The antibody fragment in this run covered a patch of strands and adjoining loops on an H-type lectin domain-containing protein from Ignavibacteriota. The surface mixed charged side chains with small polar and hydrophobic ones.

Target sequence: MHLSFILLLTLFSFTNFAQTTIISGSWSVNPVLAEYSLDKNNGDRNMMLEIKFDKPFEKTPEIILSVSQIDADKNSNIRYKAEALSVSKEGFIIKVRTWADSRIFSISGYWFAAAD

Starting heavy and light variable domains: VH: EVQLQQSGPELVQPGASVKISCKTSGYVFTNYTMHWVKQSHGKSLEWIGGIYLSKGSASYKQSFKDKATLTVDKSSSTAYMELNSLTSEDSAVYYCATRGYAYWGQGTLVTVSA VL: DILLTQSPAILSVSPGERVSFSCRASQSIEVSLHWFQQRINGSPRLLIEYTDTLLSGIPSRFSGSGSGTDFTLTINSVESEDIADYYCQQPFIFHTTFGSGTKLEIK

A model of the two together, with the target as the first chain:
């Protein structure tokens, strides 16, 4: 009769073992940034942002980027790539690039960082 | 074009403090970190710390946490590094750098006399 | 911290020769490695970011390659203006480190 209560307590202990830390934020690349180049009309061009976490992760996190806004010239194809570089427990770099004759007047989105 | 102009050389006594300035060309530099780097005579480069120019939040290499203080004055587009309790081991050229180390100041020589 | 070991300490070559600078990381940094030139009495100048991407205004005789732990900077035909110290850097935010440098001399 009393063994059932002990089993319940041990099962409850396992439910708190898995933890994932998720941090998120926004990013924006626009002509306020020094030497903004994505609005030129030729060549490979990029802008880089440094993202610092308010509190470091215990392990190097995984990064997911999203683009949520693009303002681009209607007279050319839209070409862009956003990627996370130099990922560490303390932060990472967002590289936003365009190429060829694309003209991007602004581009923004979100980032998510997660670790077990 | 981003330009970084640092304050001139400093000759100081042991135990003193020095404050080095790094003025940008007047561009808005939000979302950039201003980094500070030490180079002792004939030696490699050593990262001291960095400060987000928009928010004034700073991070330091552990060995410099009690040595250096980073600040920024947005109204003058100027970043500062103060070094305290100077010893001969602090004699070096100090650089500011930003935009992923693509732009560097000209360096500030600090000499701590014996 | 990630240690960057540069070799050799000194390279001495004639104008027009091809030279290579070596940088080895103590652990994998994937492609996160930058190369700098520093002329005497000058500030460091970023030549190459992320292993192989030349910055604007850098002569095409400079190139970079590698991944993981072994990285190379190459000048395919050395000119007299290339006399300088060359440093590698791993640019991880708040844990960045620099190599000890390689001095390039022209005979």
């Amino acid at each position: 009769m009393h063994l059932s209560f002990i089993l319940l307590l041990t099962l409850f202990s396992f439910t708190n073992f898995a933890q994932t830390t998720i941090i998120s934020g926004s990013w924006s690349v626009n002509p306020v940034l020094a030497e903004y180049s994505l609005d030129k009309n030729n060549g490979d061009r990029n802008m880089m942002l440094e993202i610092k976490f308010d509190k470091p992760f215990e392990k190097t996190p995984e990064i997911i980027l999203s683009v949520s806004q693009i303002d681009a010239d209607k007279n050319s194809n839209i070409r862009y790539k956003a990627e996370a570089l130099s990922v560490s427990k303390e932060g990472f770099i967002i590289k936003v690039r365009t190429w060829a004759d694309s003209r991007i007047f602004s581009i923004s989105g979100y980032w998510f960082a997660a670790a077990d | 074009e981003v330009q970084l102009q640092q304050s001139g050389p400093e000759l100081v006594q042991p135990g003193a403090s020095v404050k080095i300035s790094c003025k940008t060309s007047g561009y808005v530099f939000t979302n950039y970190t201003m980094h500070w780097v030490k180079q002792s005579h004939g030696k490699s480069l050593e990262w001291i710390g960095g400060i987000y120019l928009s928010k004034g939040s700073a991070s330091y290499k552990q060995s410099f946490k009690d040595k250096a203080t980073l600040t920024v004055d947005k109204s003058s587009s100027t970043a500062y590094m103060e070094l305290n309790s100077l010893t001969s081991e602090d004699s070096a050229v100090y650089y500011c750098a930003t935009r992923g180390y693509a732009y560097w100041g000209q360096g500030t020589l600090v000499t701590v006399s014996a | 911290d990630i240690l960057l070991t540069q070799s050799p300490a000194i390279l001495s070559v004639s104008p027009g020769e091809r030279v290579s600078f070596s940088c080895r990381a103590s652990q994998s940094i994937e492609v996160s490695l930058h190369w700098f030139q520093q002329r005497i009495n000058g500030s460091p100048r970023l030549l190459i970011e992320y292993t192989d991407t030349l910055l604007s205004g850098i002569p095409s005789r400079f190139s970079g390659s590698g991944s993981g732990t072994d990285f190379t900077l190459t000048i395919n035909s050395v000119e007299s203006e290339d006399i300088a110290d060359y440093y590698c850097q791993q640019p991880f935010i708040f844990h960045t480190t620099f190599g000890s440098g390689t001095k390039l001399e022209i005979k």

Every structure and binding effect described here was inferred by computation, and none was observed experimentally. Numbering is sequential along each chain, H: and L: mark the binder's heavy and light chains, and unprefixed residues belong to the target. Each step mutated the template, meaning the best design up to that point.

At the outset, the heavy chain lay against the Leu33–Glu35 loop and reached across to Glu50 and Lys52. The light chain covered Met48, Leu85, Ser86 and Glu90.

The first step combined L:V31E and L:P91F. L:Val31 in CDR-L1 had no stable target contact, and L:Pro91 in CDR-L3 only grazed Ser86. Predicted affinity fell sharply. The variant could not be placed reliably on the target, so its contacts were unknown. A phenyl ring replacing a compact proline may have disturbed the loop, although the added negative charge could also have contributed.

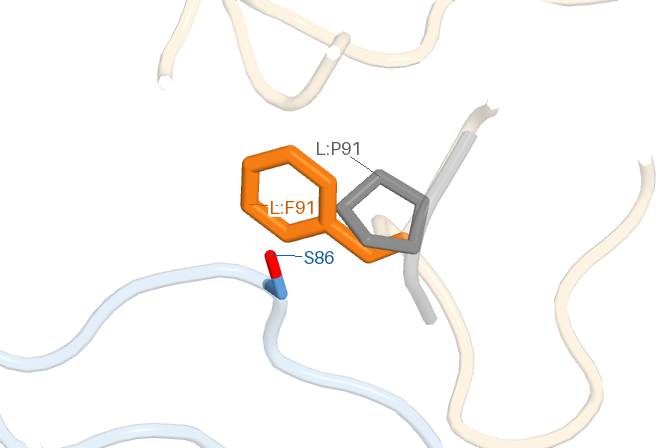
L:P91F near Ser86, superposed on the template's pose, with the old side chain in gray, the new one in orange and target residues in blue. Throughout, dashed lines are the polar contacts of just the one model drawn; the text goes by what most predictions agree on, which may be fewer bonds.

Next came H:V28L and L:S32L. H:Val28 in CDR-H1 had rested against Val32, while L:Ser32 in CDR-L1 hydrogen-bonded to Ser86. The pair underperformed in silico, and no dependable binding geometry emerged. Leucine's side chain cannot form the serine's hydrogen bond, a plausible cost that could not be separated from the heavy-chain mutation.

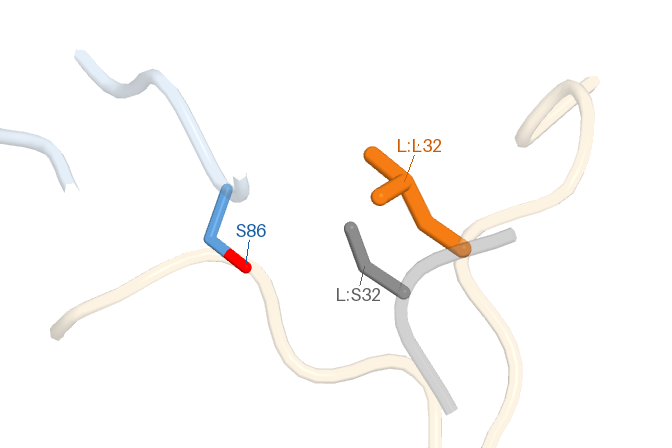
L:S32L beside Ser86.

H:R99Y replaced a CDR-H3 arginine that lightly brushed Ala34, Asn46 and Met47. Predicted binding was essentially unchanged, and the template stayed. The tyrosine lay against Ala34 and hydrogen-bonded to its backbone, while H:Tyr32 picked up the Met48 backbone and Glu50. These extra contacts brought no evident benefit.

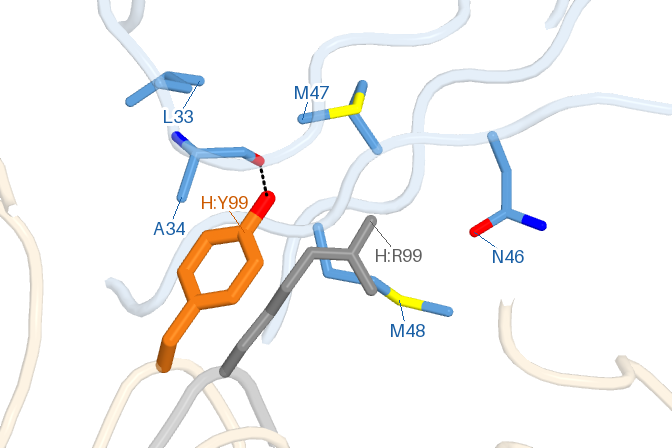
H:R99Y among Leu33, Ala34, Asn46, Met47 and Met48.

The following step paired L:Y50K with L:P91L. L:Tyr50 in CDR-L2 had covered Met48 and Leu85 and hydrogen-bonded to Ser86, the residue L:Pro91 just reached. Predicted binding was greatly reduced, and the model settled on no trustworthy arrangement. A flexible, charged lysine is probably a poor substitute for a ring on that hydrophobic patch, but losing the proline may have been enough by itself.

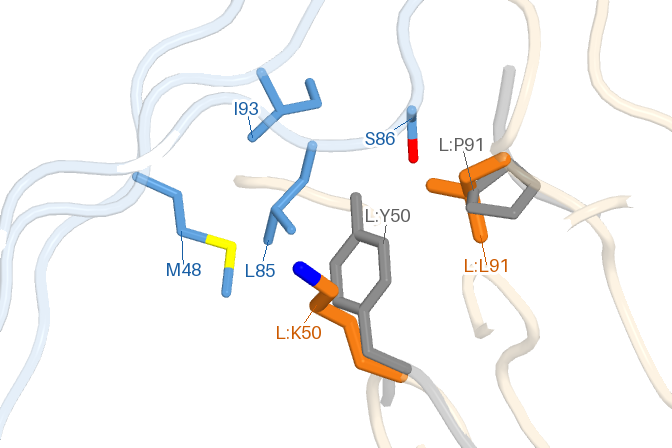
L:Y50K and L:P91L, superposed on the template's pose, with Met48, Leu85, Ser86 and Ile93.

H:V28T and L:F92L then changed the valine that touched Val32 and a CDR-L3 phenylalanine that sat against Ser86. This variant outperformed the template in silico by a wide margin, and both mutations were carried forward. H:Thr28 only skimmed Ala34, while L:Leu92 kept the contact with Ser86. The backbone of L:Pro91 gained a hydrogen bond to Ser86, H:Arg99 formed a salt bridge with Glu35, and H:Tyr32 met Glu50. Some contacts disappeared, including the hydrogen bond from L:Ser32. The smaller leucine may have let CDR-L3 seat better, though neither mutation was tested alone.

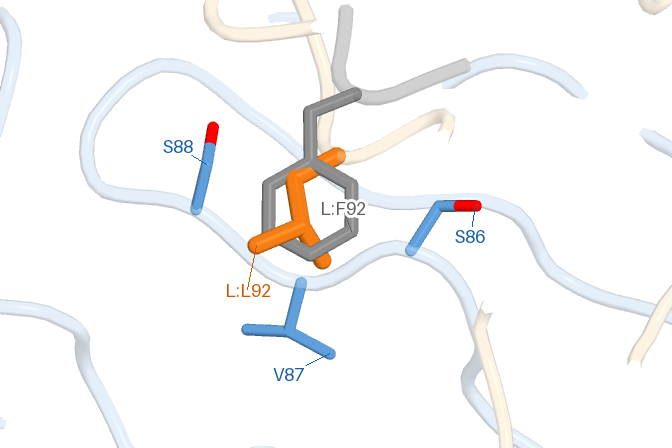
L:F92L beside Ser86, Val87 and Ser88.

On this new template, L:S32A and L:L92Y altered two neighbors of Ser86: the serine now hardly reached it, and the leucine pressed against it. Predicted affinity dropped steeply, leaving no reliable complex to inspect. An aromatic ring at L:92 may have crowded the loop, or the hydroxyl at L:32 may have mattered more than its faint contact suggested.

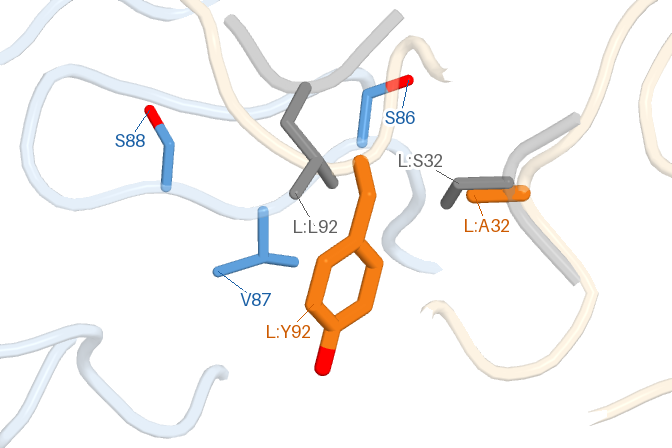
L:L92Y and L:S32A, superposed on the template's pose, near Ser86, Val87 and Ser88.

In the next step, H:N31Q lengthened a CDR-H1 residue lying on Leu33, and L:F94P replaced a CDR-L3 ring spanning Lys52 and Glu90. Together they were predicted to diminish binding severely. The glutamine only brushed Leu49 and Glu50, and the proline kept Glu90 but not Lys52. New contacts formed elsewhere, but the Glu35 salt bridge and the bond from L:Pro91 to Ser86 were lost. Proline offers little surface for a lysine's aliphatic stem and restricts the backbone, so it could have unsettled CDR-L3, with the glutamine's share unresolved.

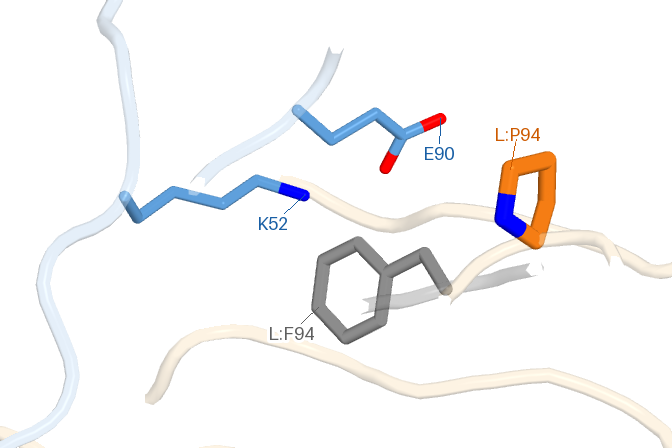
L:F94P with Lys52 and Glu90.

H:Y103D was accompanied by L:T53V. H:Tyr103 in CDR-H3 had both leaned on Glu35 and hydrogen-bonded to it, whereas L:Thr53 in CDR-L2 scarcely touched Lys95. Predicted affinity held about level, and neither mutation was kept. The aspartate made no lasting contact, the valine remained marginal, and H:Arg99 lost its salt bridge. However, H:Tyr32 and the backbone of H:Thr28 now hydrogen-bonded to Glu35, suggesting that this glutamate could exchange partners at little cost.

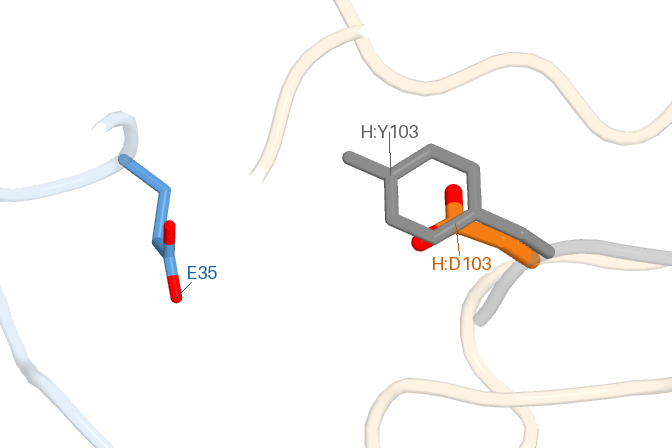
H:Y103D near Glu35.

L:S32N, made alone, replaced the serine at the edge of contact with Ser86. Predicted binding improved, and this variant became the template. The asparagine hydrogen-bonded to the backbone of Ser86. Its amide extends farther than a serine hydroxyl and probably bridged the gap, something the nonpolar leucine and alanine tried earlier could not have done.

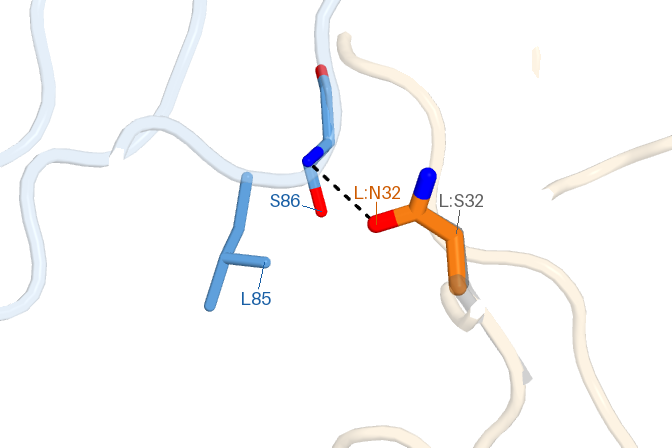
L:S32N beside Leu85 and Ser86.

H:T33K and L:Y50H followed. H:Thr33 in CDR-H1 had hydrogen-bonded to Glu50 through both backbone and side chain, and L:Tyr50 lay across Met48, Leu85 and Ser86. The variant underperformed badly in silico. The lysine kept the backbone bond and rested against Glu50 without forming a salt bridge. The histidine retained Leu85 and the hydrogen bond to Ser86 but lost Met48, and L:Pro91 lost its bond to Ser86. Opposite charge apparently did not substitute for a well-placed hydroxyl, and the smaller ring covered less hydrophobic surface; either could account for the result.

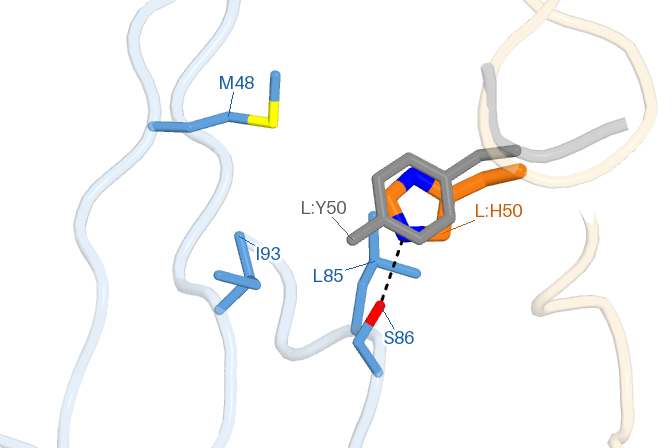
L:Y50H with Met48, Leu85, Ser86 and Ile93.

L:P91L was then made by itself, replacing the proline whose backbone bonded to Ser86. Predicted affinity fell a long way. The leucine preserved that bond, so the local contacts did not explain the loss. The heavy chain, however, exchanged several contacts, giving up the Glu35 salt bridge and the packing of H:Tyr32 on Glu50 while gaining a salt bridge from H:Lys55 to Asp54. Proline probably shaped CDR-L3 in a way that positioned the whole binder, which would also fit both earlier replacements here.

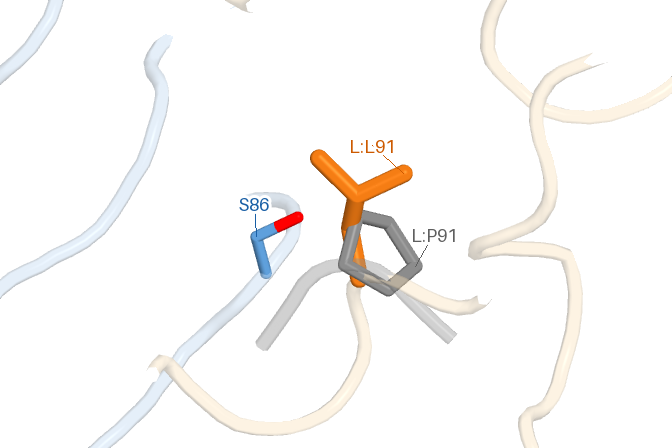
L:P91L beside Ser86.

Another step joined H:Y27W to L:Y50M. H:Tyr27 in CDR-H1 had lain against Ala34 and Glu35, and L:Tyr50 still engaged Met48, Leu85 and Ser86. A large reduction in binding was predicted. The tryptophan barely reached the tyrosine's former partners, and the methionine kept only Leu85. H:Tyr32 shifted from Met48 and Glu50 to Glu35, and the H:Arg99 salt bridge vanished. Methionine lacks both the flat ring and the hydroxyl, a likely drawback, though the bulkier tryptophan may also have displaced CDR-H1.

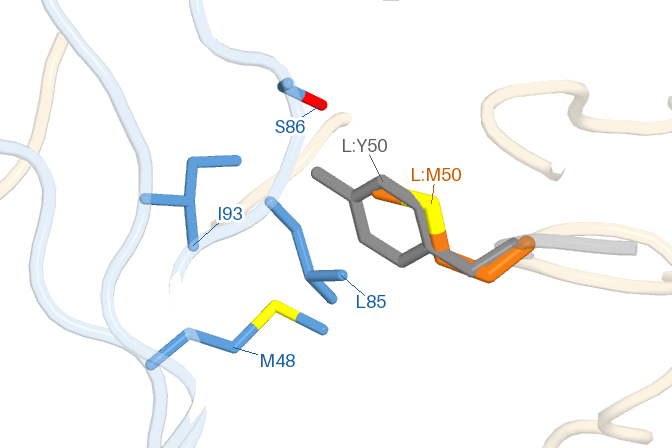
L:Y50M with Met48, Leu85, Ser86 and Ile93.

H:R99K exchanged the arginine paired with Glu35 for the other long basic residue. Predicted binding hardly moved, so the arginine remained. Lysine kept the salt bridge, although H:Tyr27 slipped off Glu35. Taken with the earlier tyrosine, this suggested a tolerant position.

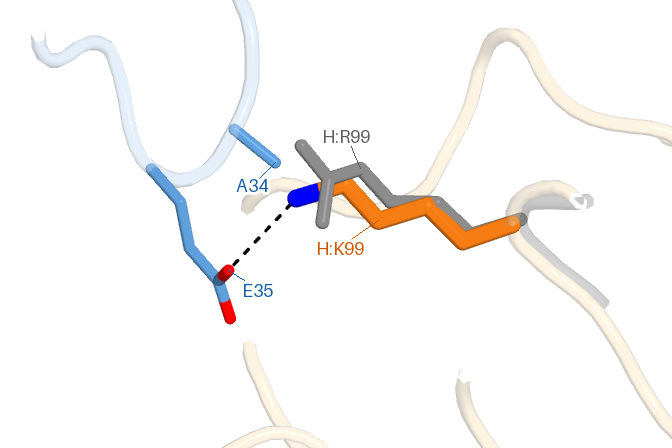
H:R99K with Ala34 and Glu35.

L:L55A and L:H95P came next. L:Leu55 in CDR-L2 had no persistent target contact, and L:His95 in CDR-L3 only grazed Ser88 and Glu90. The combination was predicted to diminish binding drastically, and its placement on the target was uncertain. Lost contacts offered little explanation. A new proline may have distorted CDR-L3, or the alanine may have removed support within the antibody.

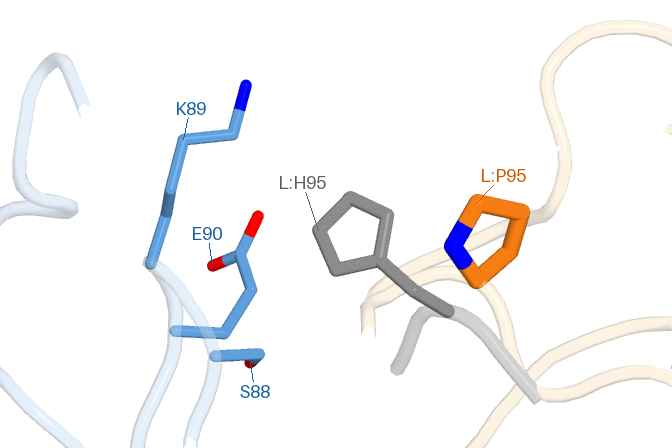
L:H95P, superposed on the template's pose, near Ser88, Lys89 and Glu90.

H:R99K then returned alongside L:L92A, changing the arginine that bridged to Glu35 and the leucine that sat on Ser86. Predicted binding was reduced. The lysine again held the salt bridge, but the alanine only skimmed Ser86, Val87 and Ser88. H:Tyr27 left Ala34 and Glu35, and H:Tyr32 lost its bond to the Met48 backbone. Because H:R99K alone had been neutral, the alanine was the likelier cause, presumably too small to fill the leucine's space.

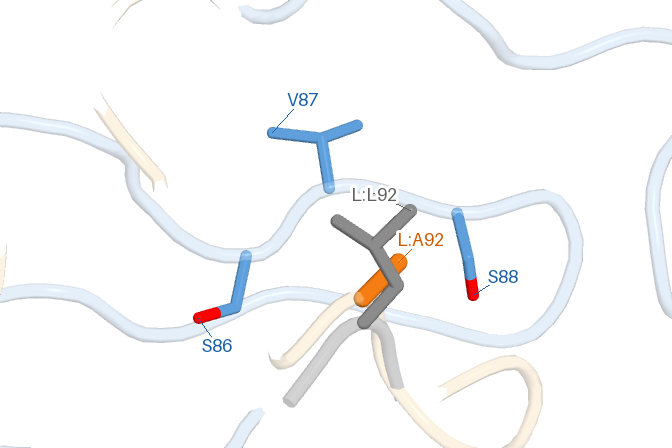
L:L92A beside Ser86, Val87 and Ser88.

The best design overall carried H:V28T, L:F92L and L:S32N. It far outperformed the starting antibody in silico, and its interface was modelled with confidence.

Final sequences: VH: EVQLQQSGPELVQPGASVKISCKTSGYTFTNYTMHWVKQSHGKSLEWIGGIYLSKGSASYKQSFKDKATLTVDKSSSTAYMELNSLTSEDSAVYYCATRGYAYWGQGTLVTVSA VL: DILLTQSPAILSVSPGERVSFSCRASQSIEVNLHWFQQRINGSPRLLIEYTDTLLSGIPSRFSGSGSGTDFTLTINSVESEDIADYYCQQPLIFHTTFGSGTKLEIK

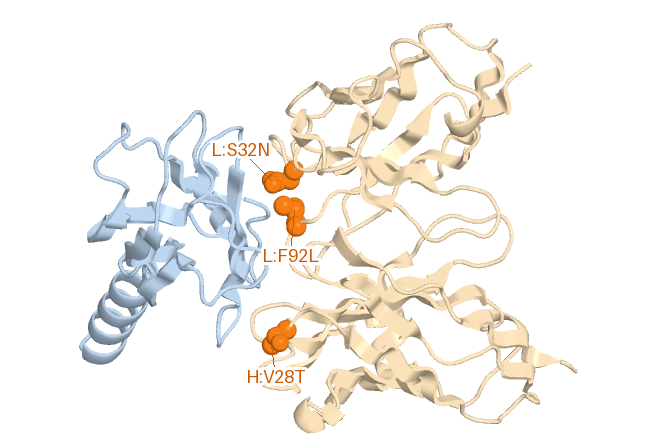
The final complex, with the target in pale blue, the binder in pale orange and side chains that differ from the start as orange spheres.

For this target, the predictions favored a close fit around Ser86. That meant an amide at L:32 to reach its backbone, proline at L:91, and a medium-sized aliphatic side chain at L:92. L:Ile93 added backbone hydrogen bonds to Ser86 and Ser88 and packed along Glu90–Ile93, though it was never mutated. The best design also kept a hydroxyl-bearing ring at L:50 over Met48 and Leu85, an aromatic at L:94 over Lys52 and Glu90, and a small hydroxyl side chain at H:33 for Glu50, preferences that rested on paired mutations.

On the heavy chain, H:Tyr32 engaged Met48 and Glu50, while H:Tyr27, H:Arg99 and H:Tyr103 surrounded Glu35, with H:99 and H:103 appearing forgiving. The predictions argued most firmly against replacing L:Pro91. More tentatively, they disfavored new prolines in CDR-L3, nonpolar residues at L:32, alanine or aromatics at L:92, and giving up the tyrosine at L:50.